# Replacements in an antibody Fv against a DUF2188 protein

The starting design is an antibody Fv that sits, mainly through its heavy-chain loops, on strands and loops of a DUF2188 domain-containing protein from Flavobacterium noncentrifugens. Nothing here was measured: structures and binding effects alike are computational predictions.

Target: MEHSIHITKTPQGWAAKCSSKCAVLFASENKNAAVLGAIEAAKRLYGKAIVFIHGIDGRILEERNI

Starting design: VH: QVQLQQSGAEVKKPGESLKISCKGSGYSFTIYSIGWVRQMPGKGLEWMGIIDSDDSDTRYSPSFQGQVTISADKSISTAYMQWSSLKASDTAMYYCARILYGEFNIEYGSTVYGLDIWGQGTMVTVSS VL: DIQMTQSPSTLSASVGDRVTITCRASQSVYDSVAWYQQKPGKAPKLLIYQASKLQSGVPSRFSGSESGTEFTLTISSLQPDDFATYYCQQSYDGDITFGQGTKLEIK

This is the structural model for those sequences.
């Protein structure tokens, strides 16, 4: 099964979650730190995943296969 | 108390430049985004665009792309809207507002919940 | 872009009346709808978000609901302070748009 991770703007900054009911995988006030930390966490936990990076308006702006 | 304080009203002539400001206080400016809304006299609300207060990433409504420049200076907790050459049709009230974000949940569609804190507005009048 | 068609354009009502204002989205926006109140000369004020969630400090006589692509704002018992213009707004998928507005006037 291929894992999906979403990085979105939140009330606490930026956070990464899977596409279903799961805990926050990584969070940071800084967008770039949240992206890098989420990719690292996803590689460690899942090996392979699709990471969707959302813009400040909620739109998916970027898709990365890791 | 969370506030957005906008610069004062402007009376300008066509062709002049203008930069108006929106200063946030009482909250962590870089965690939230700032949106801009135009209201022409006697008309409704129009979405103009949004800026990330931290890295200045900016998204414009298609109707306003190329018409204005949205910017921010996080060191002084301030967002800006700028015109290089004003037109009479730019006469309007301009509001800045803070984006209310929610947590990601694929079942709810969007983490952008709305505009929870609004500036008082800057009236811009452009006439010969 | 996603259109929000708001009705009616003007609504006349008396203190104590129950009033309903409607917005229809041109496509599914899930619950990504907010409602605002604006009084003359003042900035809009957020009333409802996520179609039905009441913003802090907003009186409980205000409520929101959804059915498919139709969204409603209801004021259960109109007060003098409620005469204002109301706007819906959708924020689905980065496509932010407002309804045309409903002016609520005293009868």

HC and LC denote the binder's heavy and light chains, each numbered sequentially. HC Y101 lies against target K9, T10 and I56 and hydrogen-bonds to the I56 backbone. HC I50 and D52 also meet target I56. HC F104 rests on target H6 and T8, HC T111 on target T8, and HC V112 on target D57.

HC I31 touches target Q12 and E29, and its backbone hydrogen-bonds to target K9. The backbones of LC D93 and G94 bond to target R59 and D57, respectively, while HC R59 sits near the like charge of target R59.

Each mutant is built on and compared with the baseline, the best design so far.

## HC I31K, I50V and Y101F

Q: How does a mutant with one replacement in each HC binding loop fare?

A: It is disfavored by the calculation, and the starting design remains the baseline. No reliable pose emerges, so the new contacts are unknown. HC F101 lacks the hydroxyl for bonding to the target I56 backbone, HC V50 offers that residue less surface, and HC K31 brings positive charge near target K9. Any of these could contribute.

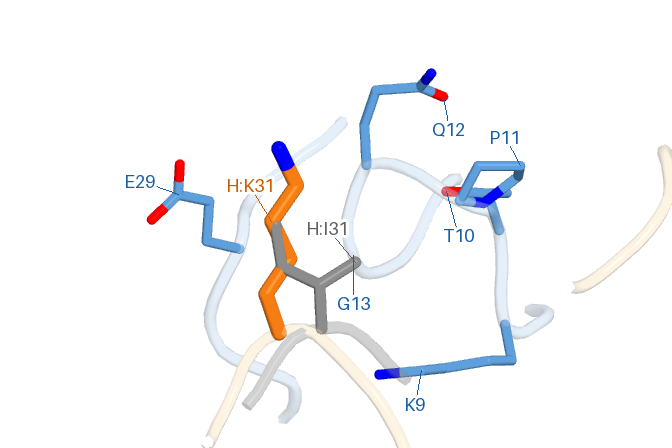
HC I31K near target K9, Q12 and E29, with the old side chain gray, the new one orange and target residues blue. Only one of the repeated predictions is pictured each time, with dashes for its possible hydrogen bonds; the discussion ignores those that don't recur across predictions.

## HC N105D, G109Q and T111N

Q: What comes of these three polar replacements in CDR-H3?

A: They are predicted to be tolerated, without improving on the baseline, which stays. HC D105 gains contact with target S20, and HC F104 with target H54. HC N111 trades threonine's packing against target T8 for a hydrogen bond to the target K9 backbone. HC Q109, like the glycine, finds no lasting partner.

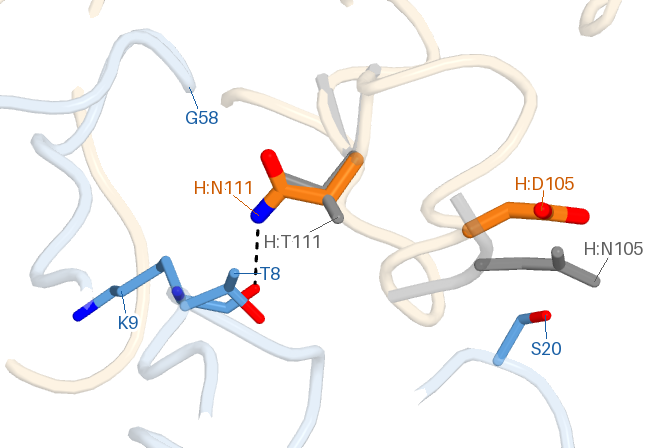
HC T111N and N105D with target T8, K9 and S20.

## HC I31L, D57E and N105D

Q: What happens when an isomer swap in CDR-H1 joins a longer acid in CDR-H2 and a new acid in CDR-H3?

A: The result is a predicted gain, and this mutant becomes the baseline. HC D57 only grazed target K31, a helix residue, whereas glutamate, one carbon longer, forms a salt bridge with it. HC D105 gains a hydrogen bond to target S20. HC L31 keeps its contacts with target K9 and E29 but leaves Q12, and HC R59 now leans on target R59. The salt bridge is a plausible contributor, though no replacement is isolated.

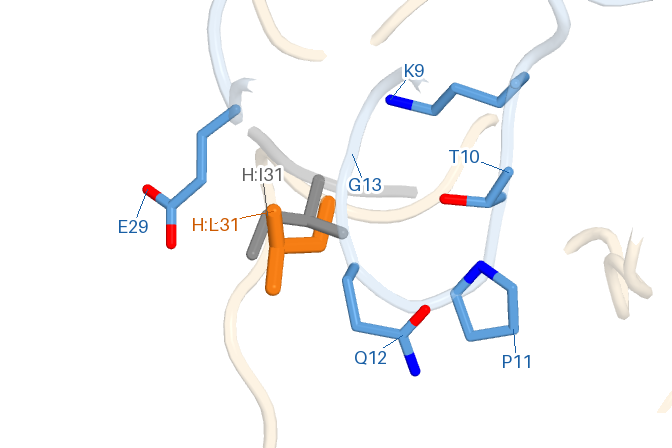
HC I31L beside target K9, Q12 and E29.

## HC F104I

Q: What is the effect of exchanging this CDR-H3 ring for a branched side chain?

A: A large predicted loss follows, so phenylalanine stays. Its ring lay across target H6 and T8, both strand residues, while isoleucine contacts target K17 instead. Both side chains are hydrophobic, which suggests that this surface needs the ring's reach and flat shape.

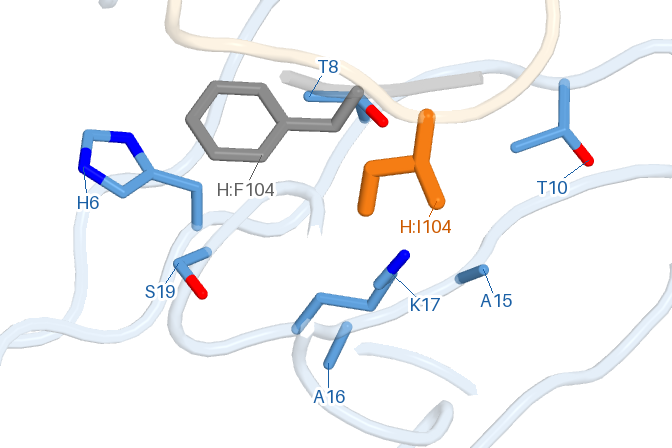
HC F104I with target H6, T8 and K17.

## HC L31V, HC I106F and LC D95E

Q: How do these size changes in CDR-H1, CDR-H3 and CDR-L3 compare with the baseline?

A: The calculation disfavors them, and none is kept. HC V31 retains the backbone bond to target K9 but touches Q12 in place of E29. HC F106 settles against target S19, which isoleucine only brushed. LC E95 remains as marginal to target R59 as aspartate was. These modest shifts do not clearly explain the loss.

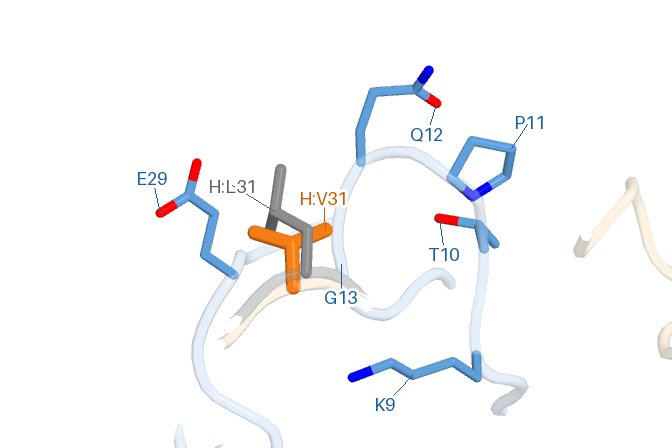
HC L31V beside target K9, Q12 and E29.

## HC S33N, E57Q and T111Y

Q: What do two new amides and a CDR-H3 tyrosine do?

A: Together they are predicted to be severely damaging, and the baseline stands. The mutant cannot be placed on the target with confidence. HC Q57 lacks the charge that paired with target K31. The other replacements add bulk where HC S33 skimmed target K9 and I56 and where HC T111 met target T8. Lost charge and crowding are both possible causes.

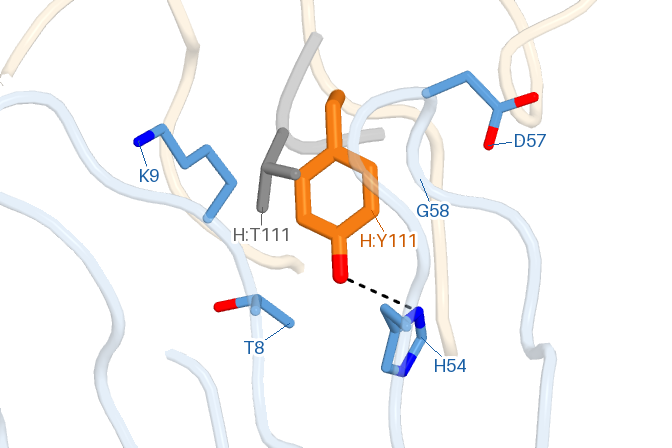
HC T111Y with target T8, K9 and G58.

## HC F104V

Q: How does valine fare at this CDR-H3 position?

A: It is strongly disfavored and is not carried forward. The modelled binding mode becomes uncertain. Valine is smaller still than isoleucine, so it probably cannot cover target H6 and T8 as phenylalanine does.

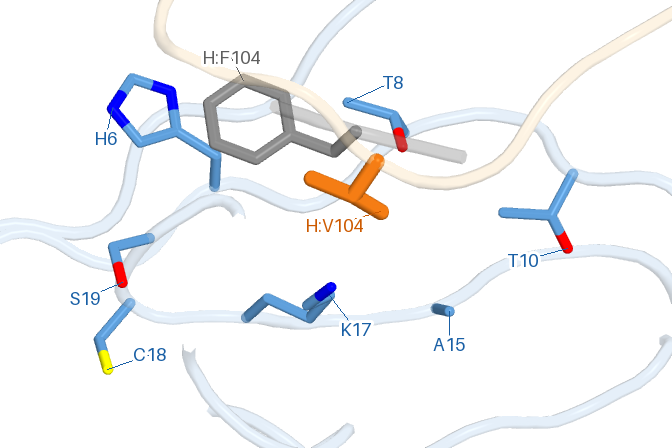
HC F104V with target H6, T8 and K17.

## HC Y101I

Q: What follows when isoleucine takes the place of this CDR-H3 tyrosine?

A: The predicted loss is large, and tyrosine is retained. It spanned target K9, T10 and I56 and bonded to the I56 backbone, linking two stretches of the target. The mutant has no dependable pose, but isoleucine has neither ring nor hydroxyl and presumably cannot make that link.

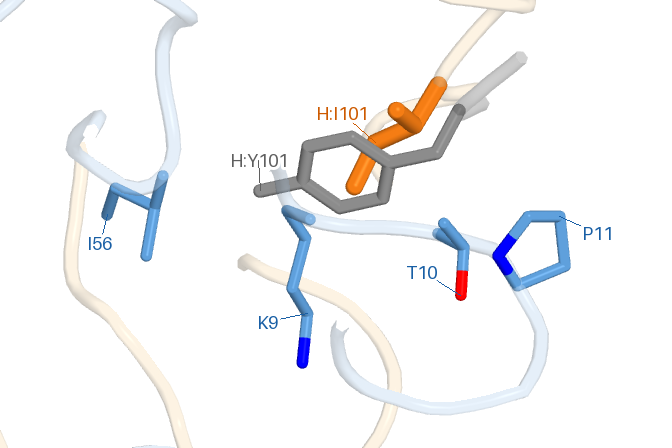
HC Y101I among target K9, T10, P11 and I56.

## HC I51P, Y101V and F104W

Q: What results from a CDR-H2 proline combined with replacements of two CDR-H3 aromatics?

A: The calculation strongly disfavors this mutant, leaving the baseline unchanged. With no trustworthy pose, the reasons are inferred. HC V101 lacks the groups that held target K9, T10 and I56, and HC W104 may be too large over target H6 and T8. HC I51 hardly met target I56, but proline there could distort the binder's backbone. Tryptophan's own effect cannot be separated out.

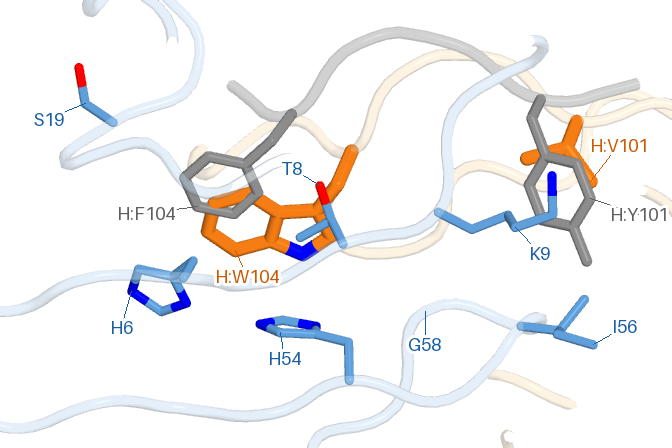
HC F104W and Y101V with target H6, T8, K9 and I56.

## HC S33E

Q: What does an acid do at this CDR-H1 position?

A: It is predicted to be highly damaging, so serine stays. Serine made only glancing contact with target K9 and I56. Glutamate might seem a partner for the lysine, yet no convincing complex forms. A long, charged group may fit poorly beside the nonpolar target I56.

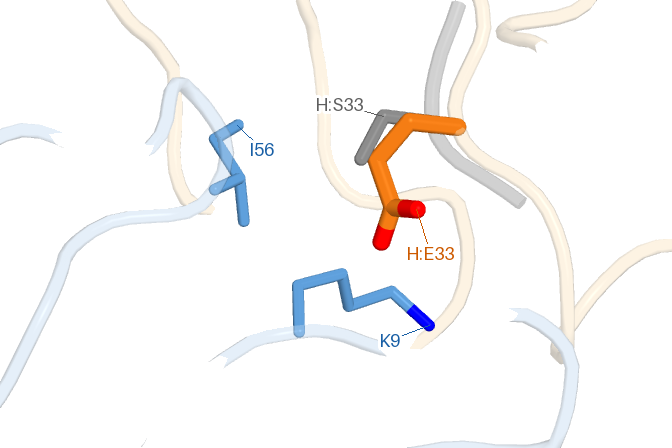
HC S33E next to target K9 and I56.

## HC S28K and Y32S

Q: How does the design respond when CDR-H1 gains a lysine and sheds a ring?

A: The pair is favored by the calculation and enters the baseline. HC S28 had no stable partner, whereas lysine reaches target E29 to form a salt bridge. HC Y32 only brushed target K9 and P11, and serine still brushes K9. Target K9 also gains a salt bridge with HC D52 while losing its bond to the HC L31 backbone. The added charge pairs probably help, although neither replacement can take sole credit.

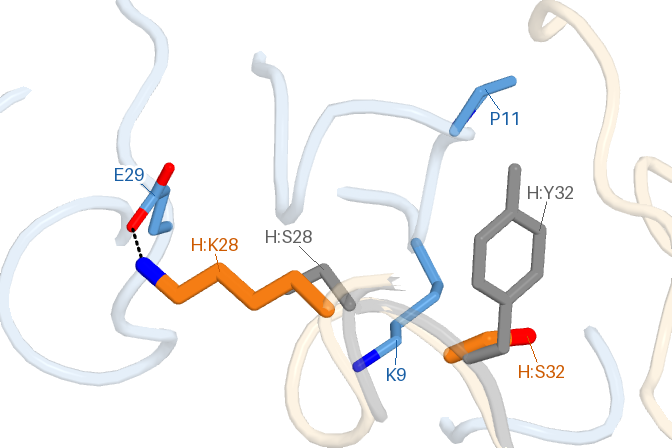
HC Y32S and S28K with target K9, P11 and E29.

## HC R59Y, Y101F and G102F

Q: What is the outcome of these aromatic replacements in CDR-H2 and CDR-H3?

A: They bring a large predicted loss and are dropped. HC Y59 lies against target I56 and D57, removing the like charge near target R59 but also the salt bridge to target D57. HC F101 keeps tyrosine's packing without its hydrogen bond to target I56. HC F102 finds no lasting contact where glycine skirted target K9 to P11, and HC T111 slips off target T8. The missing polar links may matter, as may strain from replacing a loop glycine.

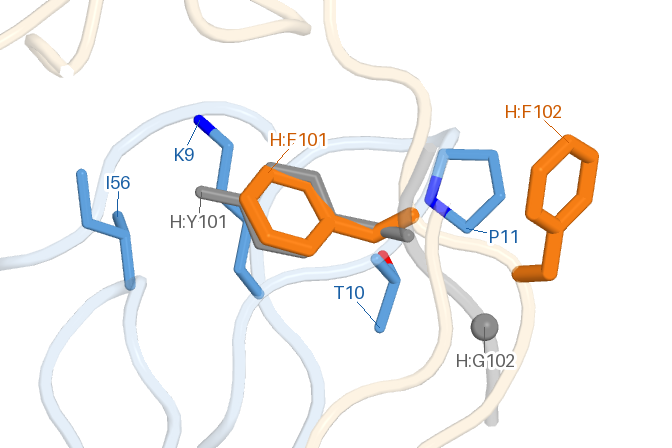
HC Y101F and G102F near target K9, T10, P11 and I56.

## HC S33V

Q: What happens with a small branched side chain at this CDR-H1 position?

A: Valine is predicted to be advantageous, giving a new baseline. It rests against target K9 and I56, which serine scarcely reached. Target K9 regains its bond to the HC L31 backbone and loses its salt bridge with HC D52, while HC I50 and R59 gain packing against target D57. A compact nonpolar group appears to suit the space between lysine's carbon chain and isoleucine. That reading also fits the losses with glutamate and, among other replacements, asparagine.

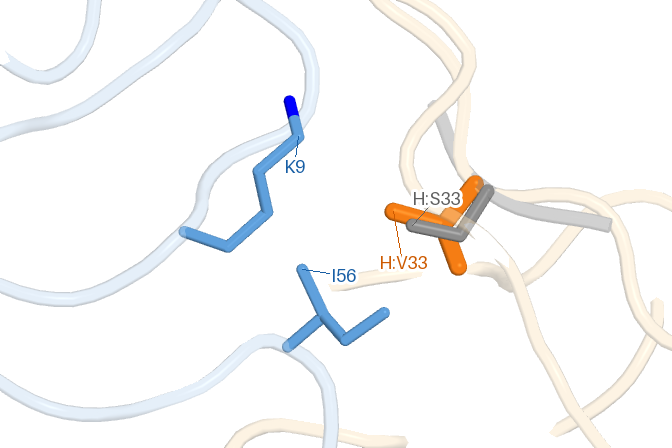
HC S33V next to target K9 and I56.

## HC D54E, R59K and I106T

Q: How do two charge-preserving swaps in CDR-H2 and a CDR-H3 threonine fare?

A: The prediction is essentially unchanged, and the baseline is kept. HC K59 reproduces arginine's packing and salt bridge with target D57, and still lies near target R59. HC E54 and T106 remain peripheral, just grazing target N30 and S19, respectively. Either positive side chain seems adequate at HC 59.

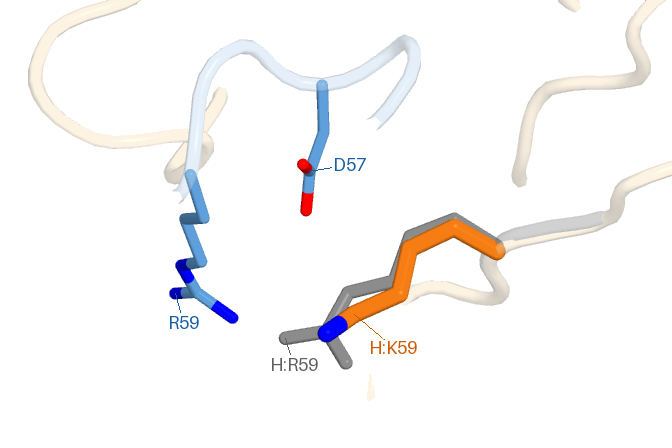
HC R59K facing target D57 and R59.

## HC Y108W

Q: What does a larger ring do at this CDR-H3 position?

A: Tryptophan is predicted to be tolerated, but is not adopted. Neither ring holds a persistent target contact. A salt bridge between HC E103 and target K17 disappears without evident cost, suggesting that it contributes little.

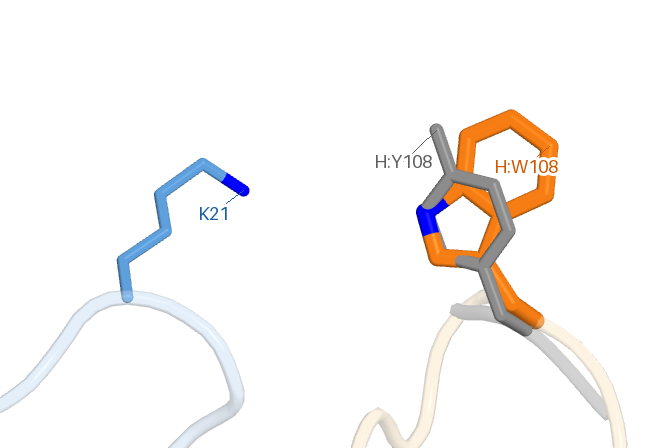
HC Y108W with target K21.

## HC L31F, LC D93Y and LC G94R

Q: What comes of bigger side chains in CDR-H1 and CDR-L3?

A: This mutant is heavily disfavored, so the baseline holds. HC F31 touches target Q12 and E29 but loses the backbone bond to target K9. LC R94 gives up glycine's backbone-to-backbone bond with target D57 and finds no substitute. LC Y93 stays marginal to target R59, which gains contact with HC R59. The added bulk may displace the loops from their hydrogen-bonding positions, though the blame cannot be divided.

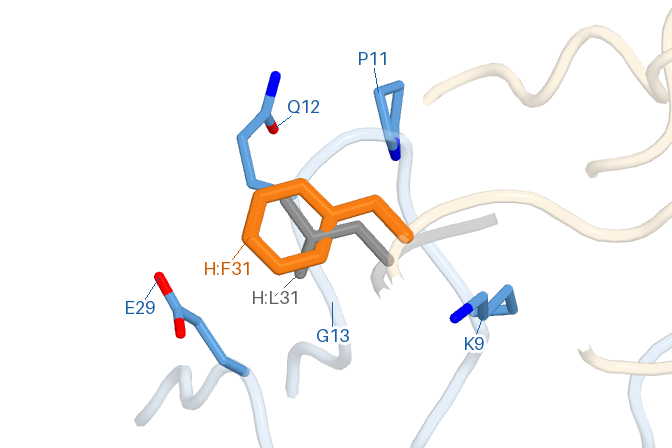
HC L31F beside target K9, Q12 and E29.

## HC T111N

Q: How does this CDR-H3 replacement behave on its own?

A: The calculation finds neither gain nor loss, and threonine stays. In this baseline it only skims target T8 and G58, while asparagine hydrogen-bonds to the target K9 backbone. The new bond may merely repay the cost of taking the amide out of water.

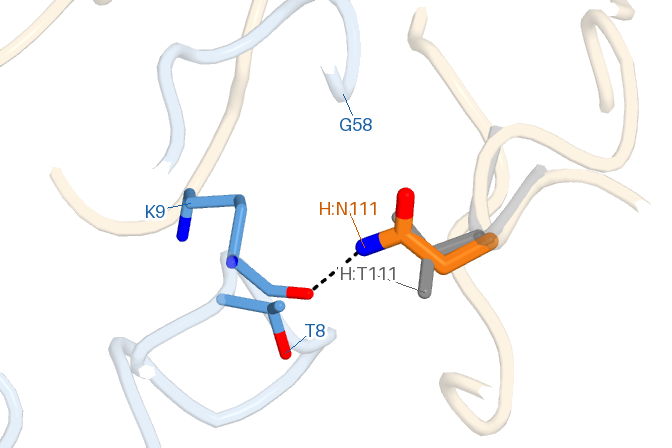
HC T111N with target T8, K9 and G58.

## HC I106L

Q: What is the effect of moving the branch point in this CDR-H3 side chain?

A: Leucine is predicted to be neutral, leaving the baseline in place. It meets target H6, where isoleucine lightly brushed target H6 and S19. Extra contact at this edge apparently adds little.

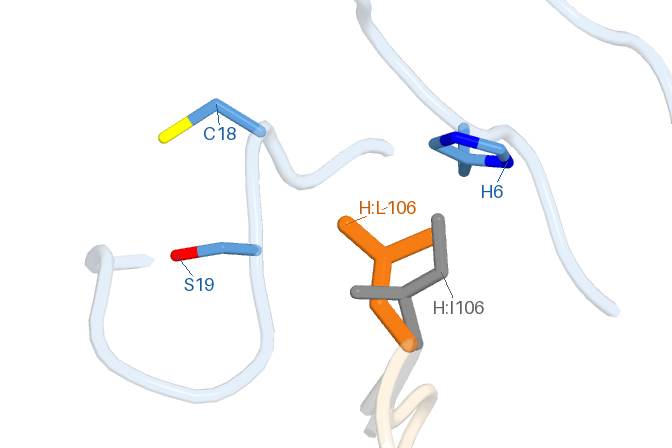
HC I106L near target H6, C18 and S19.

## What this target wants from a binder

The best design overall is the baseline reached with HC S33V. It carries HC S28K, I31L, Y32S, S33V, D57E and N105D, a large predicted gain over the start.

Final design: VH: QVQLQQSGAEVKKPGESLKISCKGSGYKFTLSVIGWVRQMPGKGLEWMGIIDSDDSETRYSPSFQGQVTISADKSISTAYMQWSSLKASDTAMYYCARILYGEFDIEYGSTVYGLDIWGQGTMVTVSS VL: DIQMTQSPSTLSASVGDRVTITCRASQSVYDSVAWYQQKPGKAPKLLIYQASKLQSGVPSRFSGSESGTEFTLTISSLQPDDFATYYCQQSYDGDITFGQGTKLEIK

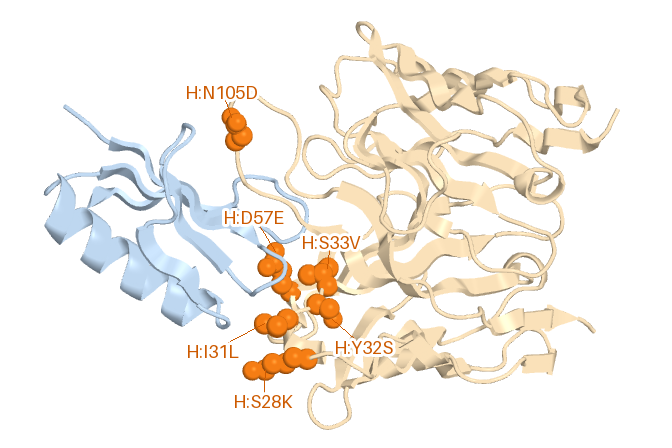
The whole final complex, with the target pale blue, the binder pale orange and side chains that differ from the start as orange spheres.

The predictions favor an aromatic core: HC Y101 spanning target K9 to P11 and bonding to the target I56 backbone, and HC F104 covering target H6 and T8. Beside them, HC 33 does best with a compact nonpolar side chain, valine being the only gain traced to a single replacement. HC I50, D52 and V112 complete the packing around target I56 and D57.

Around this core, the favored design pairs opposite charges: HC K28 with target E29, HC E57 with target K31, and arginine or lysine at HC 59 with target D57. It also keeps backbone bonds from HC L31 to target K9 and from LC G94 to target D57. Support for these features comes from combined replacements and is less direct.

The predictions argue against aliphatic replacements at HC 101 or 104 and glutamate at HC 33. More tentatively, they discourage removing the HC Y101 hydroxyl or adding bulk at HC G102 and LC G94. Modest changes at HC 106, 108 and 111 are tolerated, but bring no expected gain in binding.